Interviewer: The binder covers a beta-sheet face of an EthD family reductase from Gammaproteobacteria, along with nearby loops and the C-terminal tail.

The target sequence is: MSVILYVSYTGTAQDRFDREYYSHKHVPMVIEAWKACGLVSAQALYPLSLDENQPGTVAICECVFRDEAALEAALSAPGTPALVADVPNFTDLAGQHHRGAPL

The starting 64-residue minibinder is: EKEKKFKLYDASPEVKAIYKGLTEKNPEVLERLDENGVVRARLAIYRDKKTGELIFRMREIPKQ

A model of the two together, with the target as the first chain:
Amino acid sequence: MSVILYVSYTGTAQDRFDREYYSHKHVPMVIEAWKACGLVSAQALYPLSLDENQPGTVAICECVFRDEAALEAALSAPGTPALVADVPNFTDLAGQHHRGAPL
Amino acid sequence: EKEKKFKLYDASPEVKAIYKGLTEKNPEVLERLDENGVVRARLAIYRDKKTGELIFRMREIPKQ
């Protein structure tokens, strides 16, 4: 049974989030680091609009894994620290991890 | 068009607070666009009216 990891960034229109870098540099790094661990796909999504003052989801990445063991392996993979270290290159916001179960 | 729904089972109170007040009729919407600016994925985030649980509904739109 596949499992989903969502990585979300919460903020407003005033928070820095470099969409071009995230989509074309960071997410490809995620795929390269996690494909051997059983990552099936990763895709970045962005809001239609952001409020200047009310927090919302600035960006989210959907990461689909073959199974839960694959997700756990990815979180422990040797390439994962480099992904964490790359975050300041596109945002000062903290990423939040969420695991989803199919309905 | 393919649809997937997920229930988050580990959402923190902080995350749940951000999505308070969202409904299936008035969700937070995020999109992925392809290189031509065409929508290829649309994610709706909302609270289930009956259970209050946080729902992520993904709809993927194929090129053809």

How do they fit together?

Designer: Binder strands pair with target strands around Tyr46 and Arg99, while binder side chains cover the target's Tyr6, Leu45 and Ile60. None of these binders has been made or tested; every structure and binding effect is a prediction.

Interviewer: Taking that binder as the baseline, tell me whether mutating Lys4 to Gln, Tyr19 to Trp and Glu60 to Arg leaves binding better or worse.

Designer: Neither; predicted binding is about equal. Arg60 gives up a hydrogen bond to target Gln43 and takes over Lys4's salt bridge with target Glu62, perhaps an even trade. Trp19 still hydrogen-bonds to target Thr57 and adds contact with His98. The baseline stays.

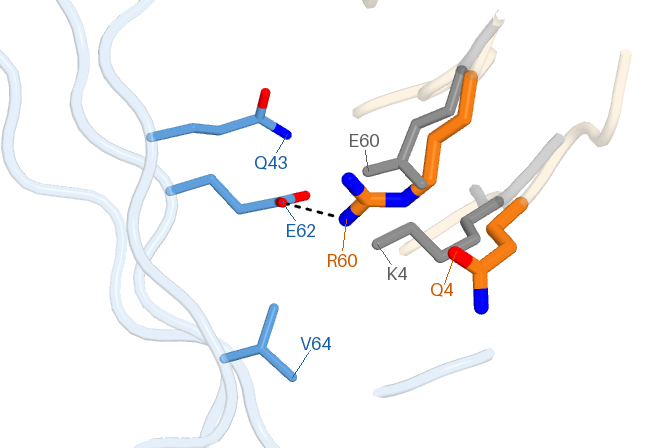
Glu60 to Arg and Lys4 to Gln near target Gln43, Glu62 and Val64, with old side chains gray, new ones orange and target residues blue. Dashes in these pictures mark polar contacts in a single prediction; a bond that most other predictions lack is treated as absent in the text.

Interviewer: How's binding affected by Ile18 to Arg with Glu31 to Lys?

Designer: Hardly at all, in the prediction. Helix residue 18 still touches target Thr10 and now reaches Gly56 and Thr57. Residue 31 pairs with target Tyr46 through its backbone, which may be why charge reversal is tolerated.

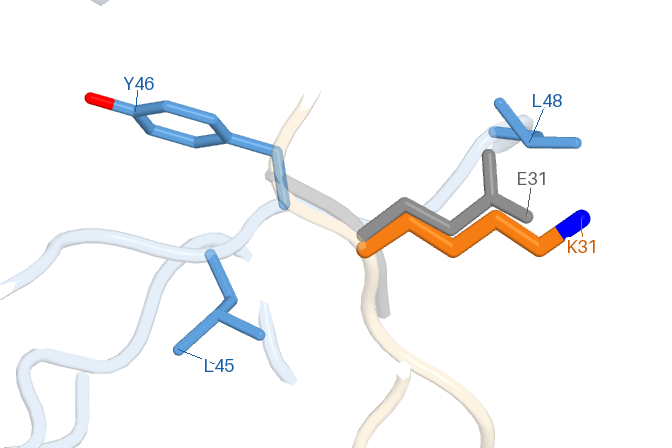
Glu31 to Lys beside target Leu45, Tyr46 and Leu48.

Interviewer: Assume Leu30 to Ile and Glu60 to Pro are introduced. Is binding predicted to drop?

Designer: Yes, sharply. In the second strand, Ile30 loses leucine's contacts with target Ala59 and Ile60. Pro60 loses the hydrogen bond to target Gln43, and proline suits strands poorly. Either could be responsible.

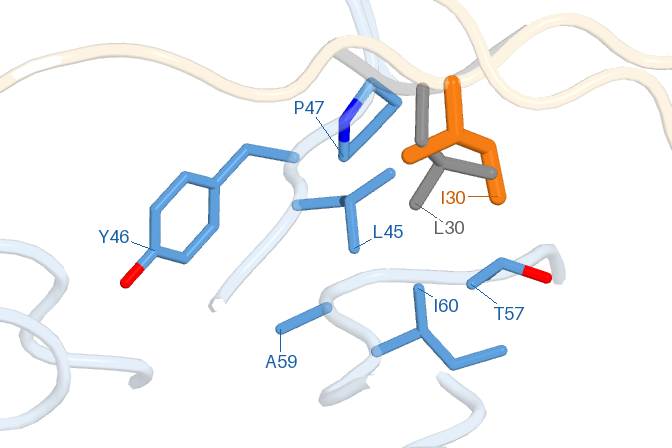
Leu30 to Ile among target Leu45, Tyr46, Ala59 and Ile60.

Interviewer: Does Glu31 to Asp with Met58 to Ile weaken binding?

Designer: No, modelled binding looks unaffected. Asp31 keeps the backbone pairing with target Tyr46 but leaves Leu48. Ile58 only grazes target Leu45 and Glu62, where methionine rests, so those contacts seem dispensable here.

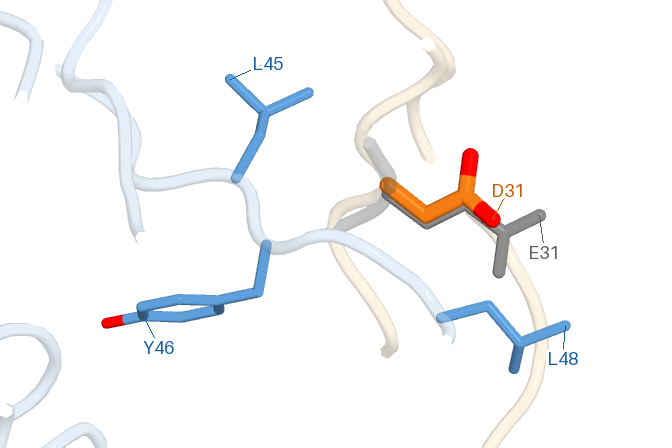
Glu31 to Asp beside target Tyr46 and Leu48.

Interviewer: Evaluate Lys5 to Phe with Leu43 to Val: better binder, worse or equivalent?

Designer: Much worse, by prediction. Phe5 retains lysine's contacts with target Leu103. The shorter Val43, in the third strand, touches target Leu45 instead of Tyr6 and Ile60, and binder Met58 loses its contacts. I suspect poorer hydrophobic packing.

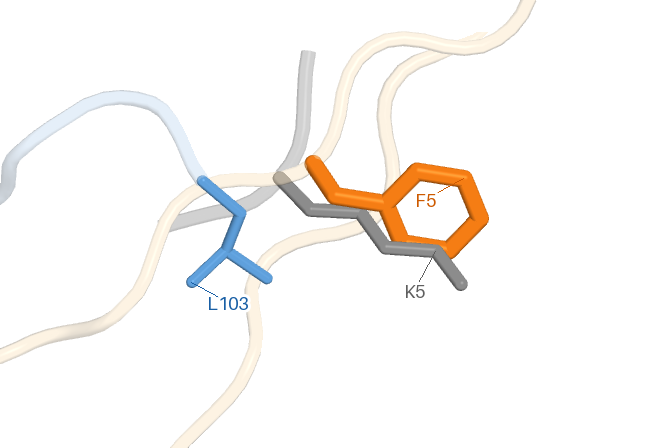
Lys5 to Phe beside target Leu103.

Interviewer: Should I prioritize Phe56 to Trp with Met58 to Asn?

Designer: No, predicted binding falls. In the fourth strand, Trp56 still covers target Tyr6 and Ile60 and adds His98. Asn58 hydrogen-bonds to target Glu62 but leaves Leu45. The larger ring or the polar side chain may fit this greasy patch badly.

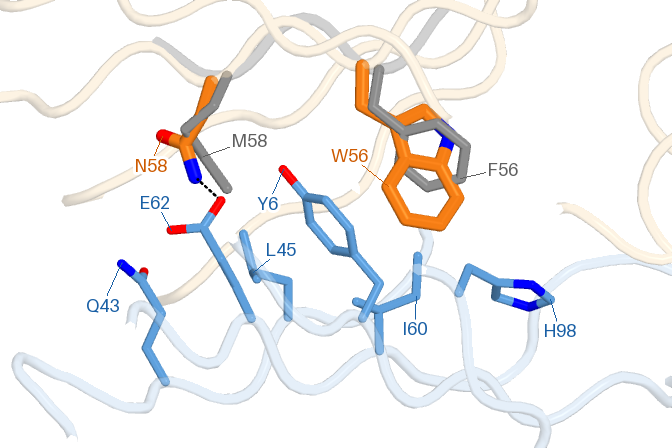
Phe56 to Trp and Met58 to Asn near target Tyr6, Leu45, Ile60, Glu62 and His98.

Interviewer: Is the variant with Tyr19 to Met, Arg42 to Leu and Ile55 to Arg better or worse than the baseline?

Designer: Far worse, with no reliable binding position predicted. In the baseline, Tyr19 hydrogen-bonds to target Thr57, Arg42 brushes Leu45, and Ile55 rests on Leu103. Without a trustworthy structure, I can't say which change matters.

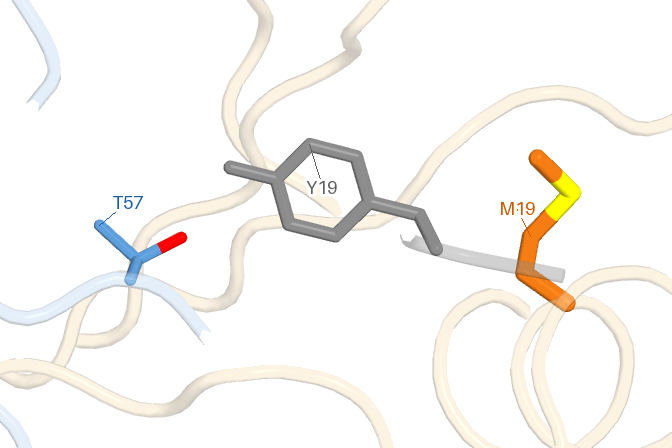
Tyr19 to Met near target Thr57, with the variant overlaid on the baseline pose.

Interviewer: What do Phe6 to Glu and Met58 to Val do to binding?

Designer: They're predicted to hurt it. Phe6, in the first strand, lies against target Ile4, Ala101 and Pro102, whereas Glu6 only skims the tail. A carboxylate plausibly suits that nonpolar site poorly, though Val58 also trades target Leu45 and Glu62 for Tyr6.

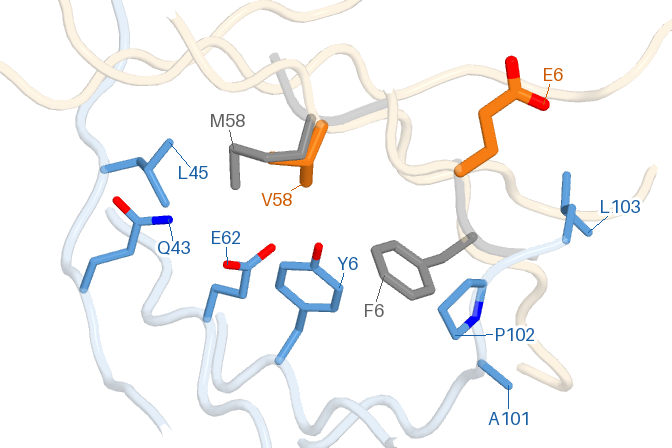
Phe6 to Glu and Met58 to Val near target Tyr6, Leu45, Glu62, Ala101 and Pro102.

Interviewer: Suppose we introduce Lys2 to Arg and Arg47 to Leu. Is binding expected to drop?

Designer: No, it's expected to rise, and this becomes the baseline. Neither strand position touches the target steadily, before or after. Binder Tyr19 switches its hydrogen bond from target Thr57 to His98, and binder Ile18 leaves target Thr10, but the contacts don't explain the gain.

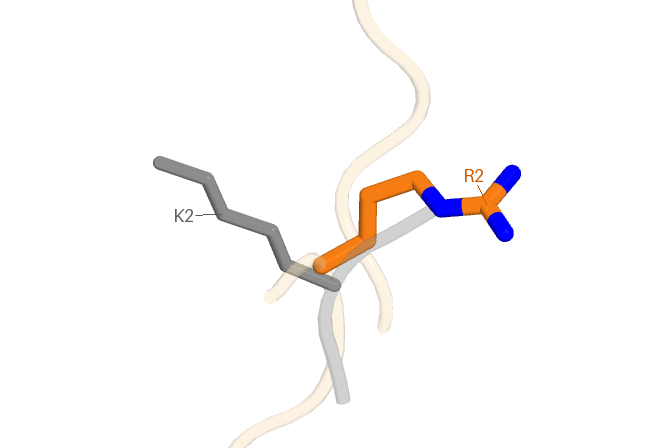
Lys2 to Arg, with no target residue close enough to draw.

Interviewer: Does Phe6 to Arg with Leu8 to Tyr weaken binding?

Designer: No, computed binding holds level, so the baseline stands. Arg6 leaves the target's tail but touches Ile4 and Tyr6 and forms a salt bridge with Glu62, which may compensate. Tyr8 keeps leucine's contacts with target His98 and Arg99.

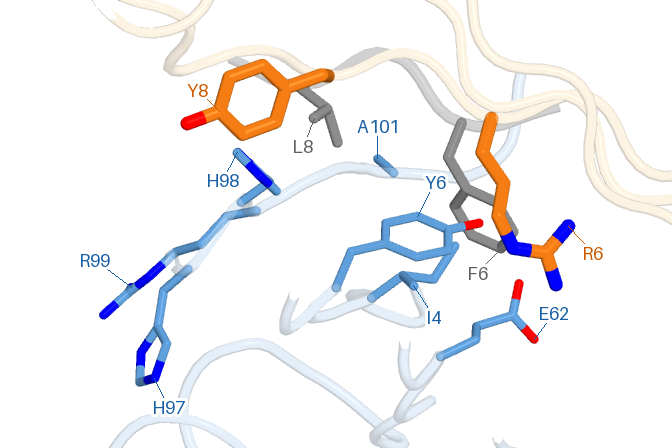
Phe6 to Arg and Leu8 to Tyr near target Ile4, Tyr6, Glu62, His98 and Arg99.

Interviewer: How do you rate Phe6 to Gln with Arg32 to Ile?

Designer: As a far worse predicted binder, with no dependable placement on the target. Gln6 offers neither phenylalanine's ring nor arginine's charge, and Ile32 cannot make Arg32's side-chain hydrogen bond to target Gln43. Both might contribute.

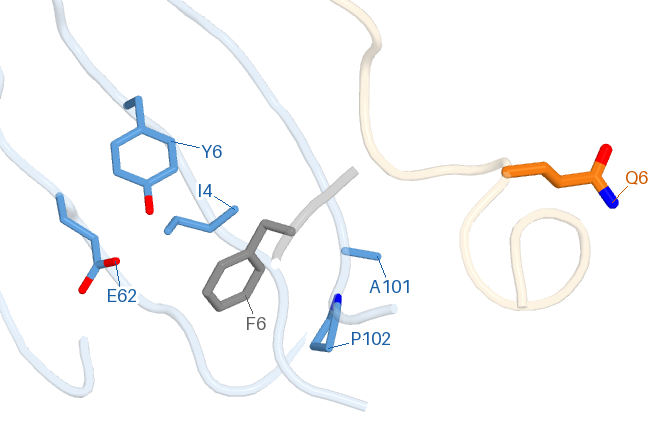
Phe6 to Gln near target Ile4, Ala101 and Pro102, with the variant overlaid on the baseline pose.

Interviewer: Should Tyr9 to Leu with Val15 to Glu be a priority?

Designer: Yes, predicted binding rises, and both mutations join the baseline. Loop residue 9 keeps its backbone pairing with target Arg99, loses Gly100 and adds a backbone hydrogen bond to His98. In the helix, Val15 simply touches target His98, whereas Glu15 hydrogen-bonds to it and reaches Gln96. Matching this polar patch may be what helps.

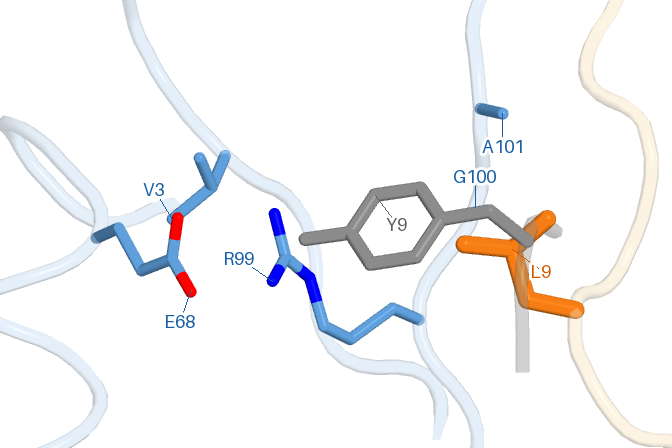
Tyr9 to Leu beside target Arg99, Gly100 and Ala101.

Interviewer: Tell me whether Leu9 to Asp, Asp10 to Glu and Glu28 to Phe leave binding better or worse.

Designer: Much worse; the prediction finds no convincing complex. Phe28 cannot reproduce Glu28's hydrogen bonds to the side chain and backbone of target Thr57. Asp9 replaces a leucine resting on target Arg99 and Ala101, while Asp10 only brushes His98 to begin with. The causes can't be separated.

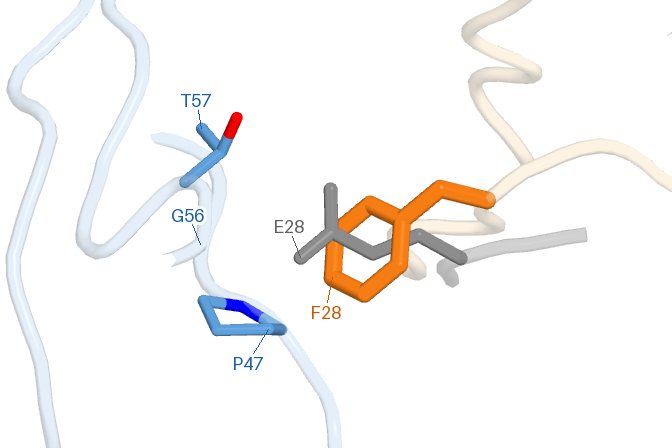
Glu28 to Phe near target Pro47, Gly56 and Thr57.

Interviewer: How's binding affected by Lys5 to Pro, Phe6 to His and Leu30 to Ile?

Designer: Negatively, in the model. Pro5 keeps its contacts with target Leu103, but His6 loses target Tyr6. Ile30 again misses target Ala59, and its neighbors Glu28 and Val29 lose hydrogen bonds to the target's backbone. Isoleucine's branching may disturb that strand, though it never appears alone.

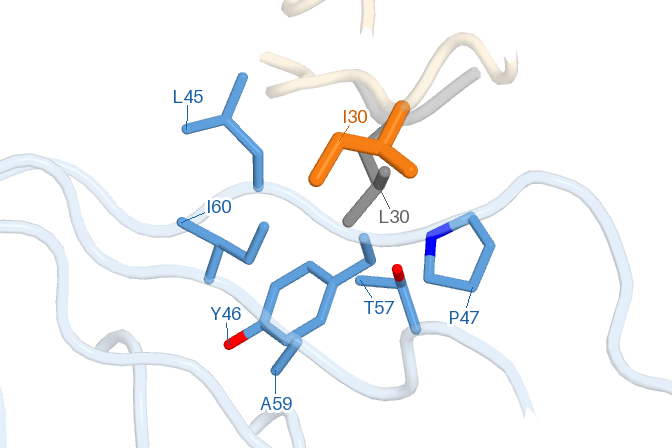
Leu30 to Ile among target Tyr46, Thr57, Ala59 and Ile60.

Interviewer: Assume Tyr19 to Leu, Arg42 to His and Leu43 to Phe. Is binding predicted to drop?

Designer: Yes, steeply. Leu19 loses the hydrogen bond to target Thr57, and His42 makes no lasting contact. Phe43 leaves target Ile60 for Leu45 and Glu62, while binder Met58 loses target Leu45. Like valine, phenylalanine may be the wrong size here.

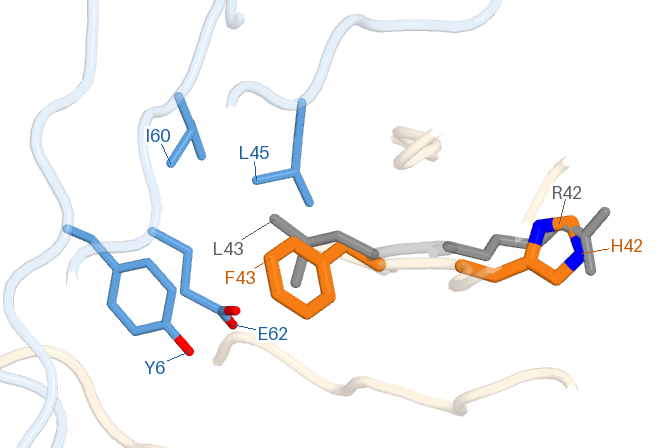
Leu43 to Phe and Arg42 to His near target Tyr6, Leu45, Ile60 and Glu62.

Interviewer: Do Lys4 to Met, Ala11 to Met and Glu14 to Leu weaken binding?

Designer: No, they're predicted to strengthen it, giving a new baseline. All three previously have little or no contact. Met11 now rests on target His98, and Leu14 on Thr10 and Pro55. Met4 fills Phe6's former site, against target Ile4, Tyr6 and Gly100 through Pro102, while Phe6 moves to target His98.

The first strand seems to slide by two residues: Glu3 replaces Lys5 in pairing with target Leu103, and Arg2 forms a salt bridge with target Glu62. The added nonpolar packing probably helps, but no mutation is isolated.

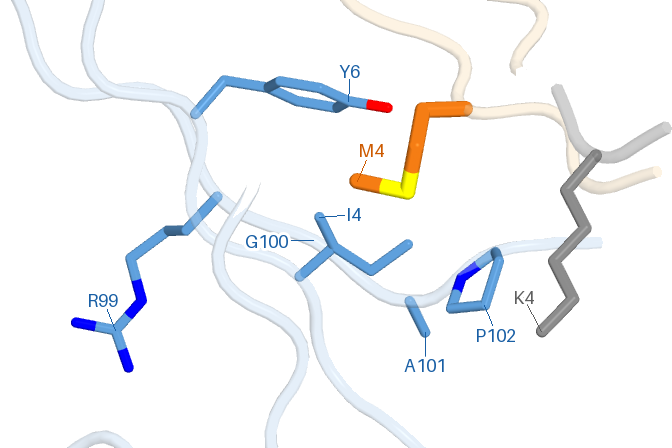
Lys4 to Met near target Ile4, Tyr6, Ala101 and Pro102, with the old binder overlaid on the new pose.

Interviewer: Evaluate Glu15 to Asp, Phe56 to Leu and Glu60 to Val.

Designer: A much worse predicted binder, and its pose shifts. The shorter Asp15 loses hydrogen bonds to target Ser8 and His98, Leu56 loses target Ile60, and Val60 cannot bond to target Gln43. The first strand also appears to slip back. These losses may add up.

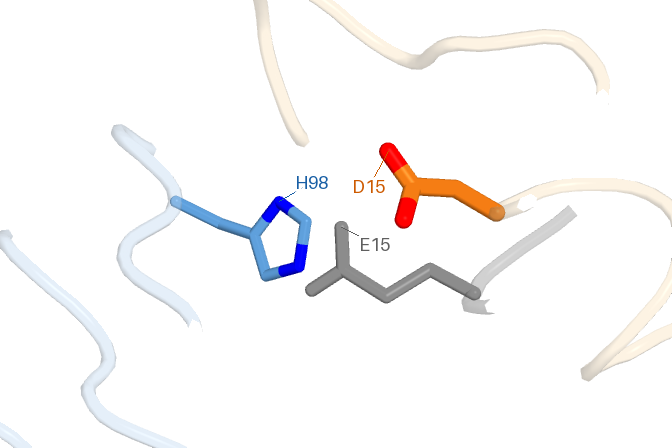
Glu15 to Asp beside target His98, with the old binder overlaid on the new pose.

Interviewer: Should I prioritize Arg2 to Ser with Ile18 to Arg?

Designer: No, expected binding falls. Ser2 loses the salt bridge with target Glu62, and Met4 leaves target Ile4 and Tyr6. Arg18 trades target Pro55 for a hydrogen bond to Thr57. Since Arg18 is tolerated in an earlier variant, I suspect Arg2 helps hold the shifted strand, although the baseline differs.

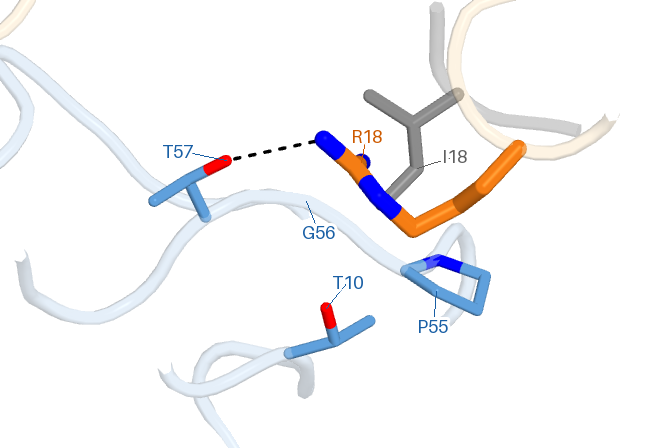
Ile18 to Arg near target Thr10, Pro55, Gly56 and Thr57.

Interviewer: Which design is best overall?

Designer: The baseline carrying Arg2, Met4, Leu9, Met11, Leu14, Glu15 and Leu47. It's predicted to bind far better than the start, with a confidently modelled interface.

Its sequence is: EREMKFKLLDMSPLEKAIYKGLTEKNPEVLERLDENGVVRARLAIYLDKKTGELIFRMREIPKQ

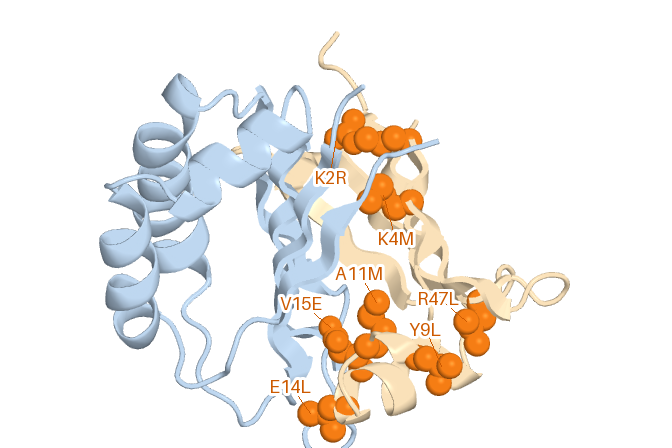
The final complex, with the target pale blue, the binder pale orange and side chains that differ from the start as orange spheres.

Interviewer: So what does this target want from a binder?

Designer: The predictions favor a hydrophobic center: binder Leu30, Leu43 and Phe56 around target Ile60, with Met4 against target Ile4 and the tail. Phe6 and Met11 cover target His98, while Leu14 and Ile18 cover Thr10 and Pro55. Binder residues 3 and 31 supply backbone pairing, and 31 tolerates either charge.

Around that center, they favor polar side chains with enough reach: binder Arg2 for target Glu62, Glu15 for Ser8 and His98, Glu28 for Thr57, and Arg32 and Glu60 for Gln43. Avoid branching at binder position 30, resizing 43 or 56, proline in the strands, and shortening those polar partners. These warnings all come from combined mutations, so each remains an inference.